# Shaping a nanobody against gamma-glutamylcyclotransferase

The target is a gamma-glutamylcyclotransferase from Hyphomicrobiales. Its site combines helix and strand residues with two loop regions, one rich in proline and the other in arginine.

Target sequence: MTDMIAVFGYGSLVNQATLPPGTPSIPGTLSGFRRAWRIAGKTPIGHTCGLTAEPADGSAIRGTLILYPRSELADLDEREWRYDRHDLDLAAFSPDGDAAAAPTTRIVYRVKREHERWGDEDHPVIQSYVDCVLRGYFERWGVLGVRHFVETTAGWQVPIRRDRAEPRYRRAVRITAEEEDLFDRILAEAGARWID

Starting nanobody: EVQLVESGGGLVQPGGSLRLSCTTSTSNYKIRDMGWYRQAPGKQRELVASILEDGTANYADSMKGRFTISRDNARNTVFLEMNNLTTEDTAVYYCNALVWKTVLILKDYWGQGTQVTVSS

All structures and binding effects here come from computation, not measurement. Numbering is sequential along each chain rather than following an antibody scheme. Each step changes the nanobody and is compared with the parent sequence, the best design so far. Changes carry forward only if they beat it.

## The CDR3 loop

Step 1. What does L104→M do in CDR3?

Result: The modelled interface deteriorates sharply. Leucine sits against the target's V7, L13, I66, Y68 and L76, while its backbone hydrogen-bonds to the target's R171. Methionine yields no reliable pose, perhaps because its flexible, unbranched chain fits this hydrophobic pocket less snugly.

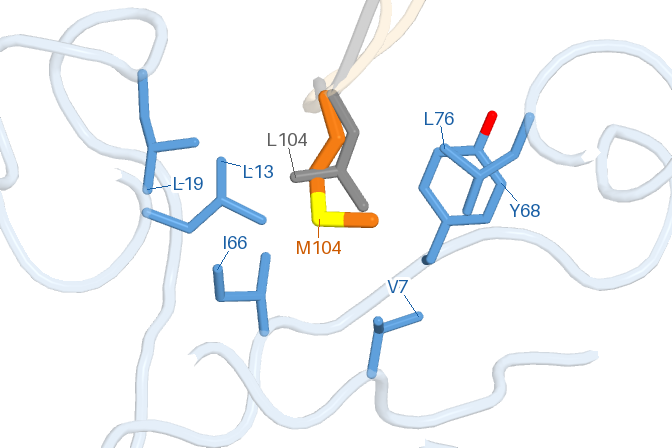
L104→M near the target's L13, I66 and L76, with the old side chain gray, the new one orange and target residues blue. In every panel, a dashed line is a polar contact in that particular model; only those that persist from model to model count as bonds in the text.

Step 2. How do L98→R and L106→I fare together in CDR3?

Result: The pair comes out behind in the prediction. The leucines rest on the target's R170 and R171, respectively, and the variant cannot be placed with confidence. A positive charge beside these arginines may be repelled, though neither change is isolated.

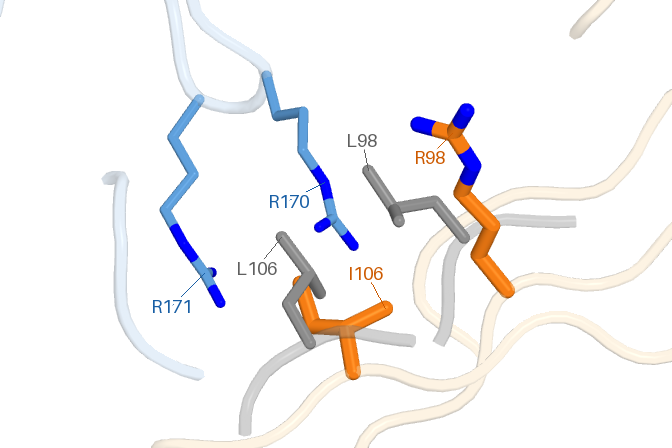
L98→R and L106→I beside the target's R170 and R171.

## CDR1 and the CDR3 residues alongside it

Step 3. What happens with K30→P and R32→F in CDR1?

Result: The calculation strongly favors them, and both enter the parent sequence. Position 30 trades a hydrogen bond to the backbone of the target's P21 for packing against its P20. Position 32 keeps touching the target's R171 but gives up a hydrogen bond to the backbone of its A172. The binder's W100 also loses the target's P21, and L104 its backbone bond. Nonpolar packing and less positive charge may outweigh these losses, but the credit belongs to the pair.

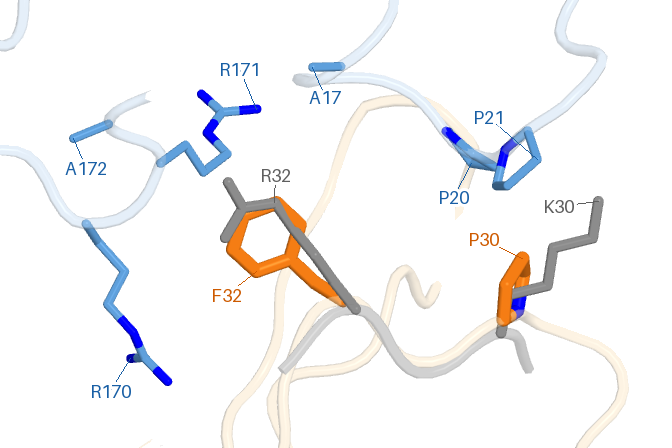
K30→P and R32→F with the target's P20, P21, R171 and A172.

Step 4. How does L104→W perform in CDR3?

Result: It comes out far behind in the prediction. Leucine's pocket contacts give way to an uncertain pose. Tryptophan is hydrophobic too, but probably too bulky for the space.

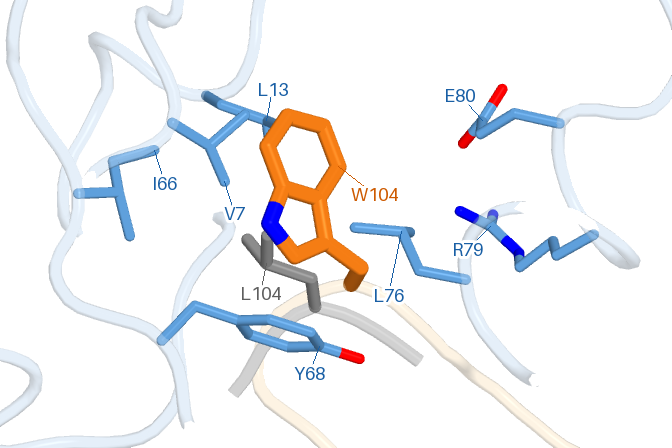
L104→W among the target's V7, L13, Y68 and L76.

Step 5. What about F32→D in CDR1 with D108→T in CDR3?

Result: The calculation heavily disfavors this pair. No dependable pose emerges once the ring against the target's R171 and the salt bridge to its R170 are both removed. Adding an acid at 32 apparently does not compensate.

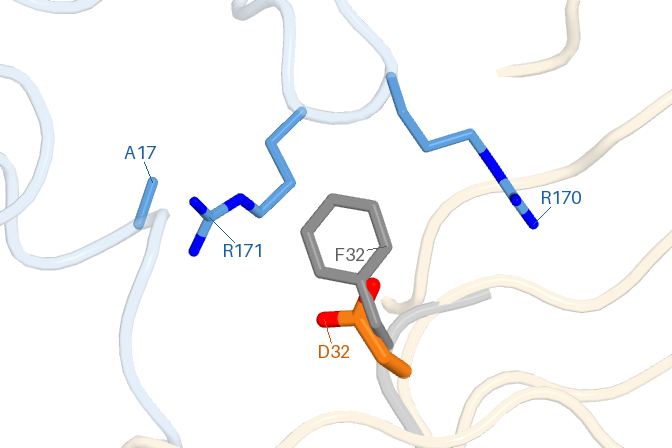
F32→D, overlaid on the earlier pose, near the target's R170 and R171.

Step 6. How do Y29→F and P30→E in CDR1 combine with T102→Y and L106→I in CDR3?

Result: The modelled interface deteriorates greatly. In the parent sequence, Y29 has no stable contact, P30 meets the target's P20, T102 hydrogen-bonds to its Y68, and L106 leans on its R171. The variant has no trustworthy pose, and the cause cannot be narrowed to one change.

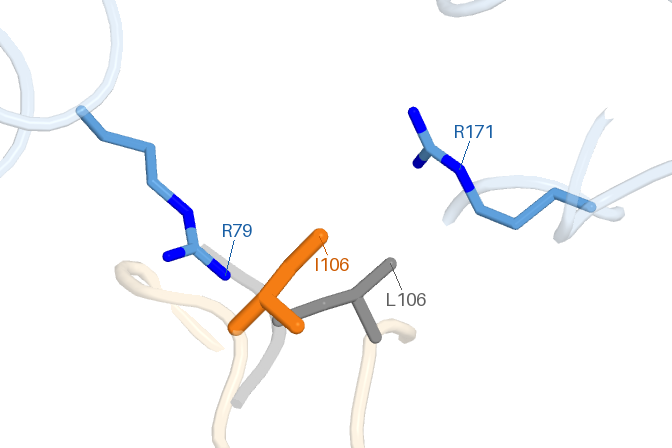
L106→I, overlaid on the earlier pose, near the target's R79 and R171.

Step 7. What follows from P30→V in CDR1 and L98→D in CDR3?

Result: The variant falls far behind in the prediction. D98 forms a salt bridge with the target's R170 in place of leucine's packing, while V30 leaves the target's P20 and only grazes its P21. A new salt bridge need not mean a better design, possibly because nonpolar contact is lost.

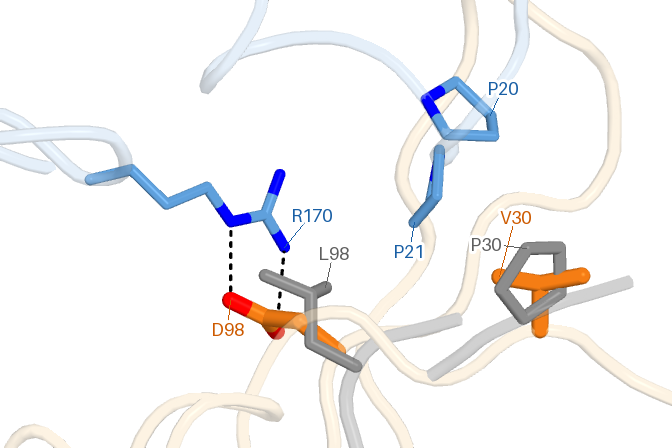
P30→V and L98→D with the target's P20, P21 and R170.

Step 8. What does F32→N do alone in CDR1?

Result: It is strongly disfavored by the calculation, and the pose becomes uncertain. Phenylalanine, like the original arginine, lies against the target's R171. Short polar side chains such as asparagine and aspartate probably offer too little surface for that.

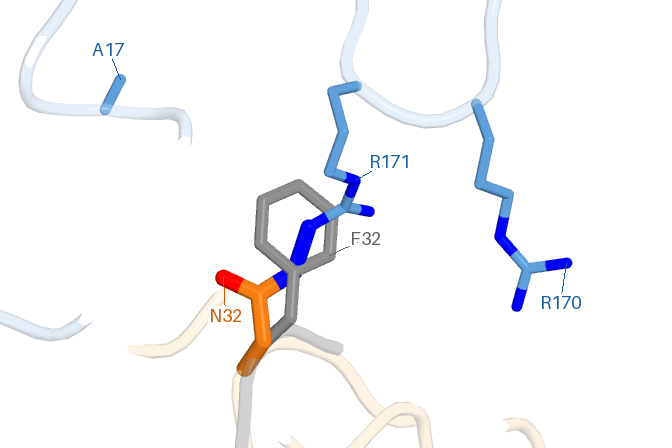
F32→N near the target's A17, R170 and R171.

Step 9. How do F32→R and D33→N in CDR1 fare with N96→D and V103→L in CDR3?

Result: The modelled interface deteriorates markedly. R32 restores the bond to the target's A172, L104 regains its backbone bond, and Y29 reaches the target's P20. L103 matches valine's contacts with the target's P20, T23 and Y68. However, positions 33, 96 and 98 all lose the target's R170, and W100 and T102 shed some packing. Loosening the hold on that arginine is a plausible cause.

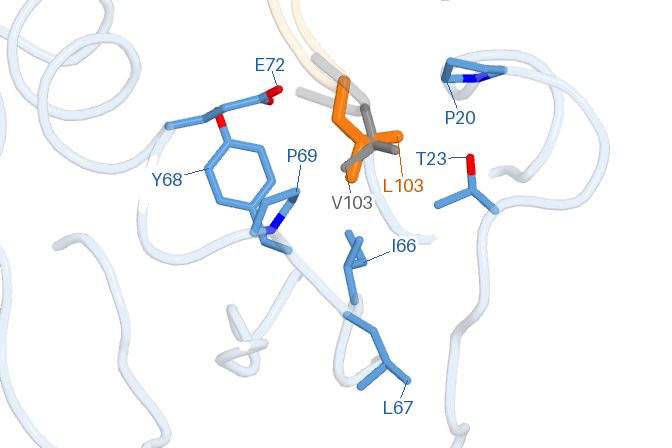
V103→L beside the target's P20, T23 and Y68.

## The CDR3 tip and the contacts with the target's R170

Step 10. What comes of A57→T in CDR2 with T102→I, V103→T and K107→M in CDR3?

Result: The set comes out far behind in the prediction, without a credible pose. A57 and K107 have no lasting contacts to lose. Isoleucine lacks the hydroxyl with which T102 can bond to the target's Y68, and threonine makes the packing position 103 more polar. Either could contribute.

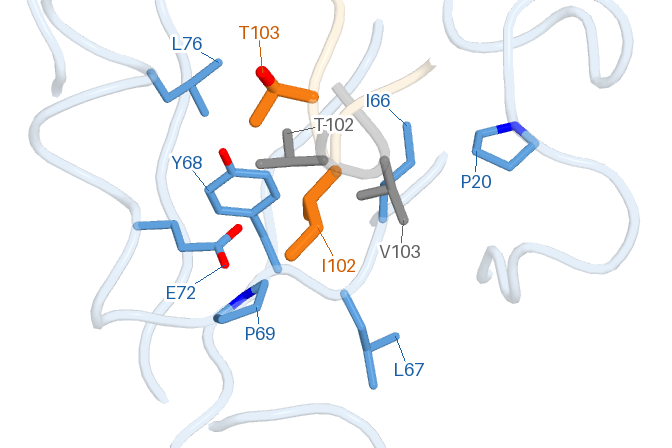
T102→I and V103→T, overlaid on the earlier pose, near the target's P20, Y68 and E72.

Step 11. What is the effect of D33→Y in CDR1?

Result: The calculation disfavors it by a wide margin. Aspartate forms a salt bridge with the target's R170, whereas the tyrosine variant has no settled pose. This lone change suggests that a small, negative side chain matters here.

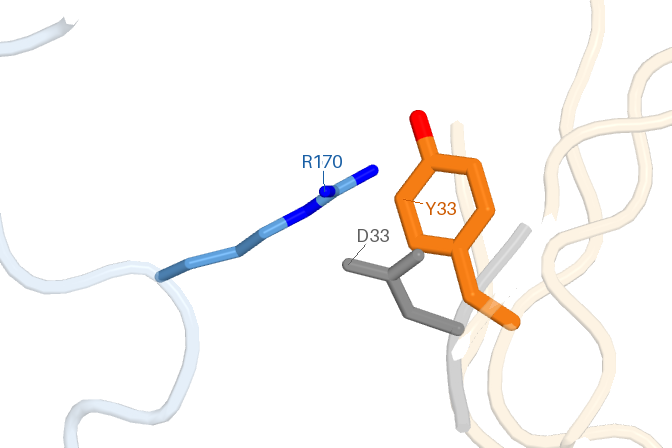
D33→Y next to the target's R170.

Step 12. How do L98→R and I105→T work together in CDR3?

Result: The modelled interface deteriorates severely, leaving the pose in doubt. Arginine again replaces the leucine on the target's R170, risking repulsion. Threonine offers less nonpolar surface than the isoleucine that lies along the target's D75, L76 and R79.

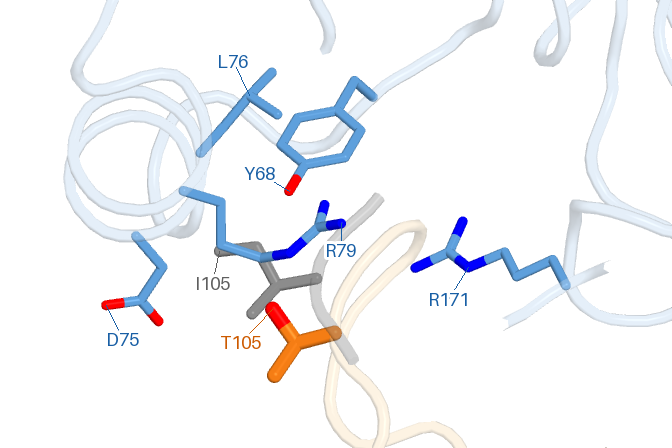
I105→T near the target's D75, L76 and R79.

Step 13. What does L104→F bring to CDR3?

Result: It lands far behind in the prediction, with no convincing pose to replace leucine's pocket contacts. Methionine, tryptophan and phenylalanine each lose alone, so the pocket appears to select for shape as well as hydrophobicity.

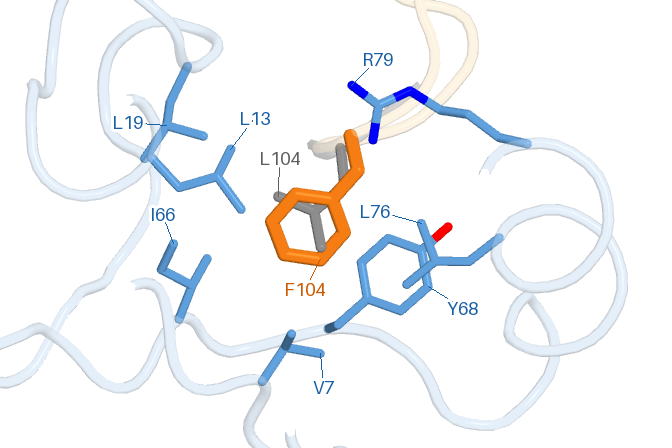
L104→F among the target's V7, L13, I66 and L76.

Step 14. What about D33→H in CDR1 with V103→P, L104→I and I105→T in CDR3?

Result: The combination is heavily disfavored by the calculation. It removes a salt bridge to the target's R170 and reshapes the hydrophobic tip that meets its Y68 and L76. With no reliable pose, the individual effects cannot be separated.

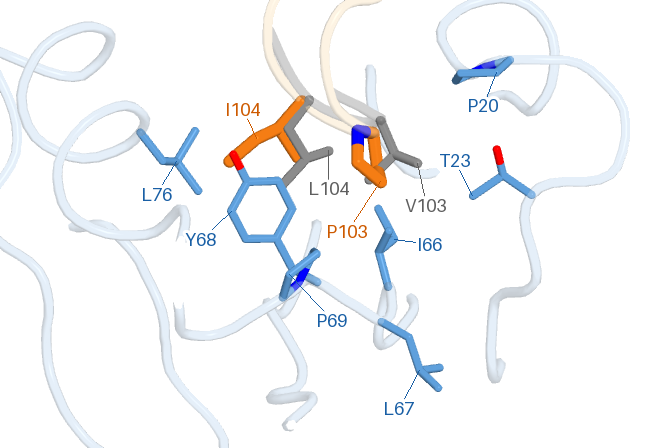
V103→P and L104→I, overlaid on the earlier pose, near the target's P20, Y68 and L76.

## CDR2 and the neighboring loops

Step 15. How does N58→R fare in CDR2?

Result: The modelled interface improves, and R58 joins the parent sequence. Asparagine makes no consistent contact, while arginine rests against the target's P167. Its longer reach probably extends the interface.

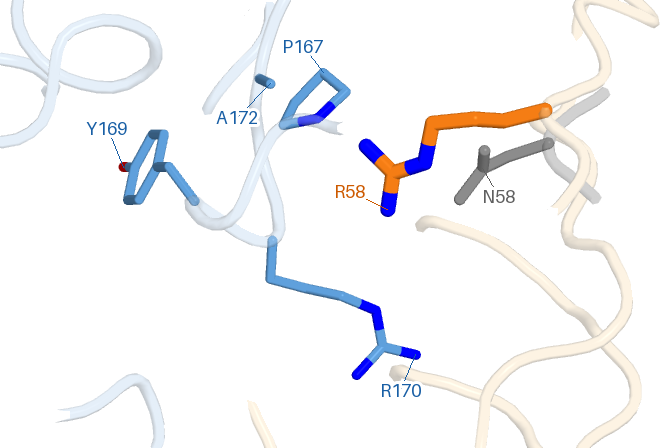
N58→R near the target's P167, R170 and A172.

Step 16. What happens with V103→S and L104→N in CDR3?

Result: The pair comes out far behind in the prediction and cannot be positioned reliably. Polar groups replace the valine on the target's P20, T23 and Y68 and the leucine in the pocket. Burying them against largely nonpolar surfaces is likely to be costly.

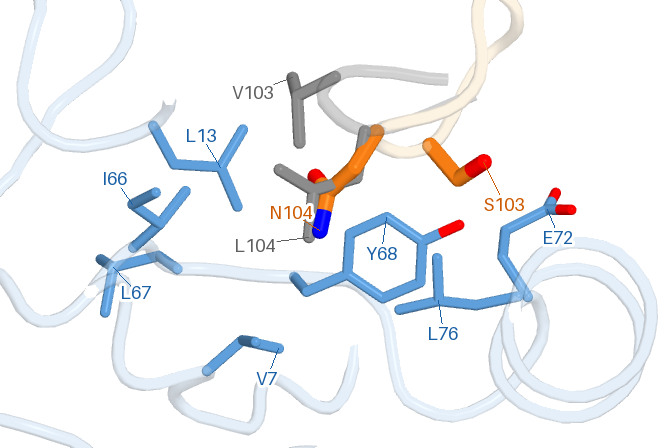
V103→S and L104→N, overlaid on the earlier pose, near the target's I66, Y68 and L76.

Step 17. How do M34→R in CDR1, A57→T in CDR2, and L98→F and V103→P in CDR3 combine?

Result: The calculation favors the set, and all of it enters the parent sequence. F98 covers the target's R171 as well as the R170 that leucine touches, as suits a flat ring. P103 keeps the target's P20 and Y68 but not its T23, and the binder's P30 picks up packing on that P20 again. T57 merely brushes the target's R174, and position 34 stays out of steady contact. No single change can claim the gain, but proline at 103, also present in step 14, is evidently tolerated here.

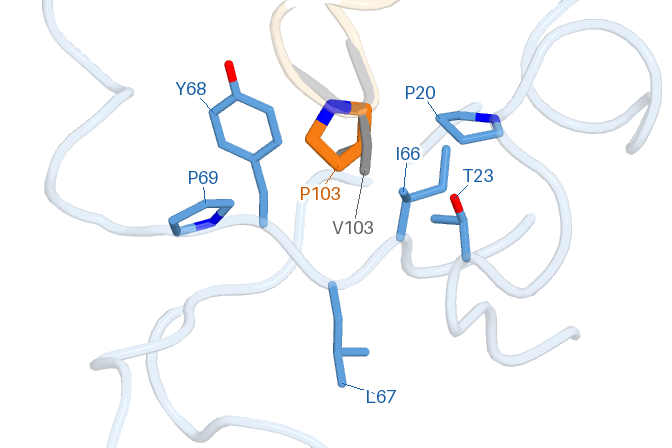
V103→P beside the target's P20, T23 and Y68.

Step 18. What do D33→I in CDR1 and P103→I in CDR3 do?

Result: The modelled interface deteriorates sharply, and no firm pose remains. The changes remove the proline against the target's P20 and Y68 and a salt bridge to its R170. Step 11 makes the lost aspartate the likelier cause.

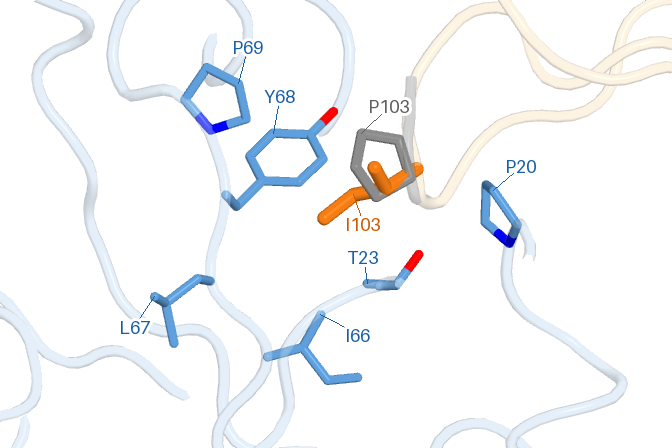
P103→I near the target's P20, T23 and Y68.

## What this target wants from a binder

The best design comes from step 17 and carries K30→P, R32→F, M34→R, A57→T, N58→R, L98→F and V103→P. It comes out far ahead of the start in the prediction, with a confidently modelled interface.

Final nanobody: EVQLVESGGGLVQPGGSLRLSCTTSTSNYPIFDRGWYRQAPGKQRELVASILEDGTTRYADSMKGRFTISRDNARNTVFLEMNNLTTEDTAVYYCNAFVWKTPLILKDYWGQGTQVTVSS

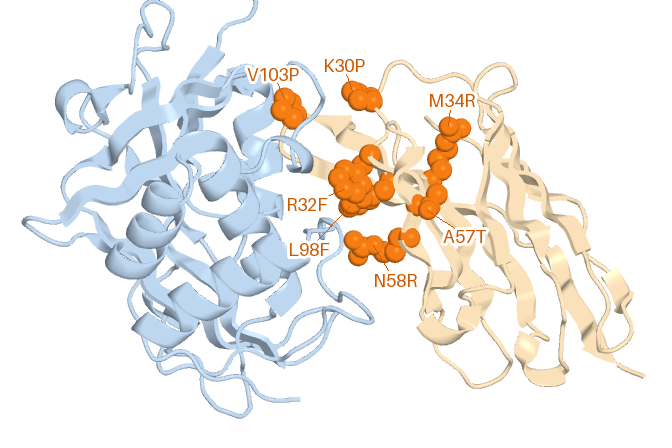
The final complex, with the target pale blue, the binder pale orange and side chains that differ from the start as orange spheres.

The predictions favor leucine at binder position 104 for the hydrophobic pocket, flanked by valine or proline at 103 and isoleucine at 105. T102 hydrogen-bonds to the target's Y68, while P30 and the untested W100 cover its proline-rich loop.

Around the target's R170 and R171, the predictions favor acids and broad nonpolar surfaces together. The binder's D33 and D108 supply salt bridges, N96 adds a hydrogen bond, and F32, F98 and L106 provide packing. Arginine is favored at 58, where it bonds to the backbone of the target's A172 in the final model despite the like charge of its R174 nearby.

The calculations advise against replacing L104 or D33, or putting a short polar residue at 32. Charge at 98 and polar residues at 103 or 105 also look unfavorable, although these appear only alongside other changes.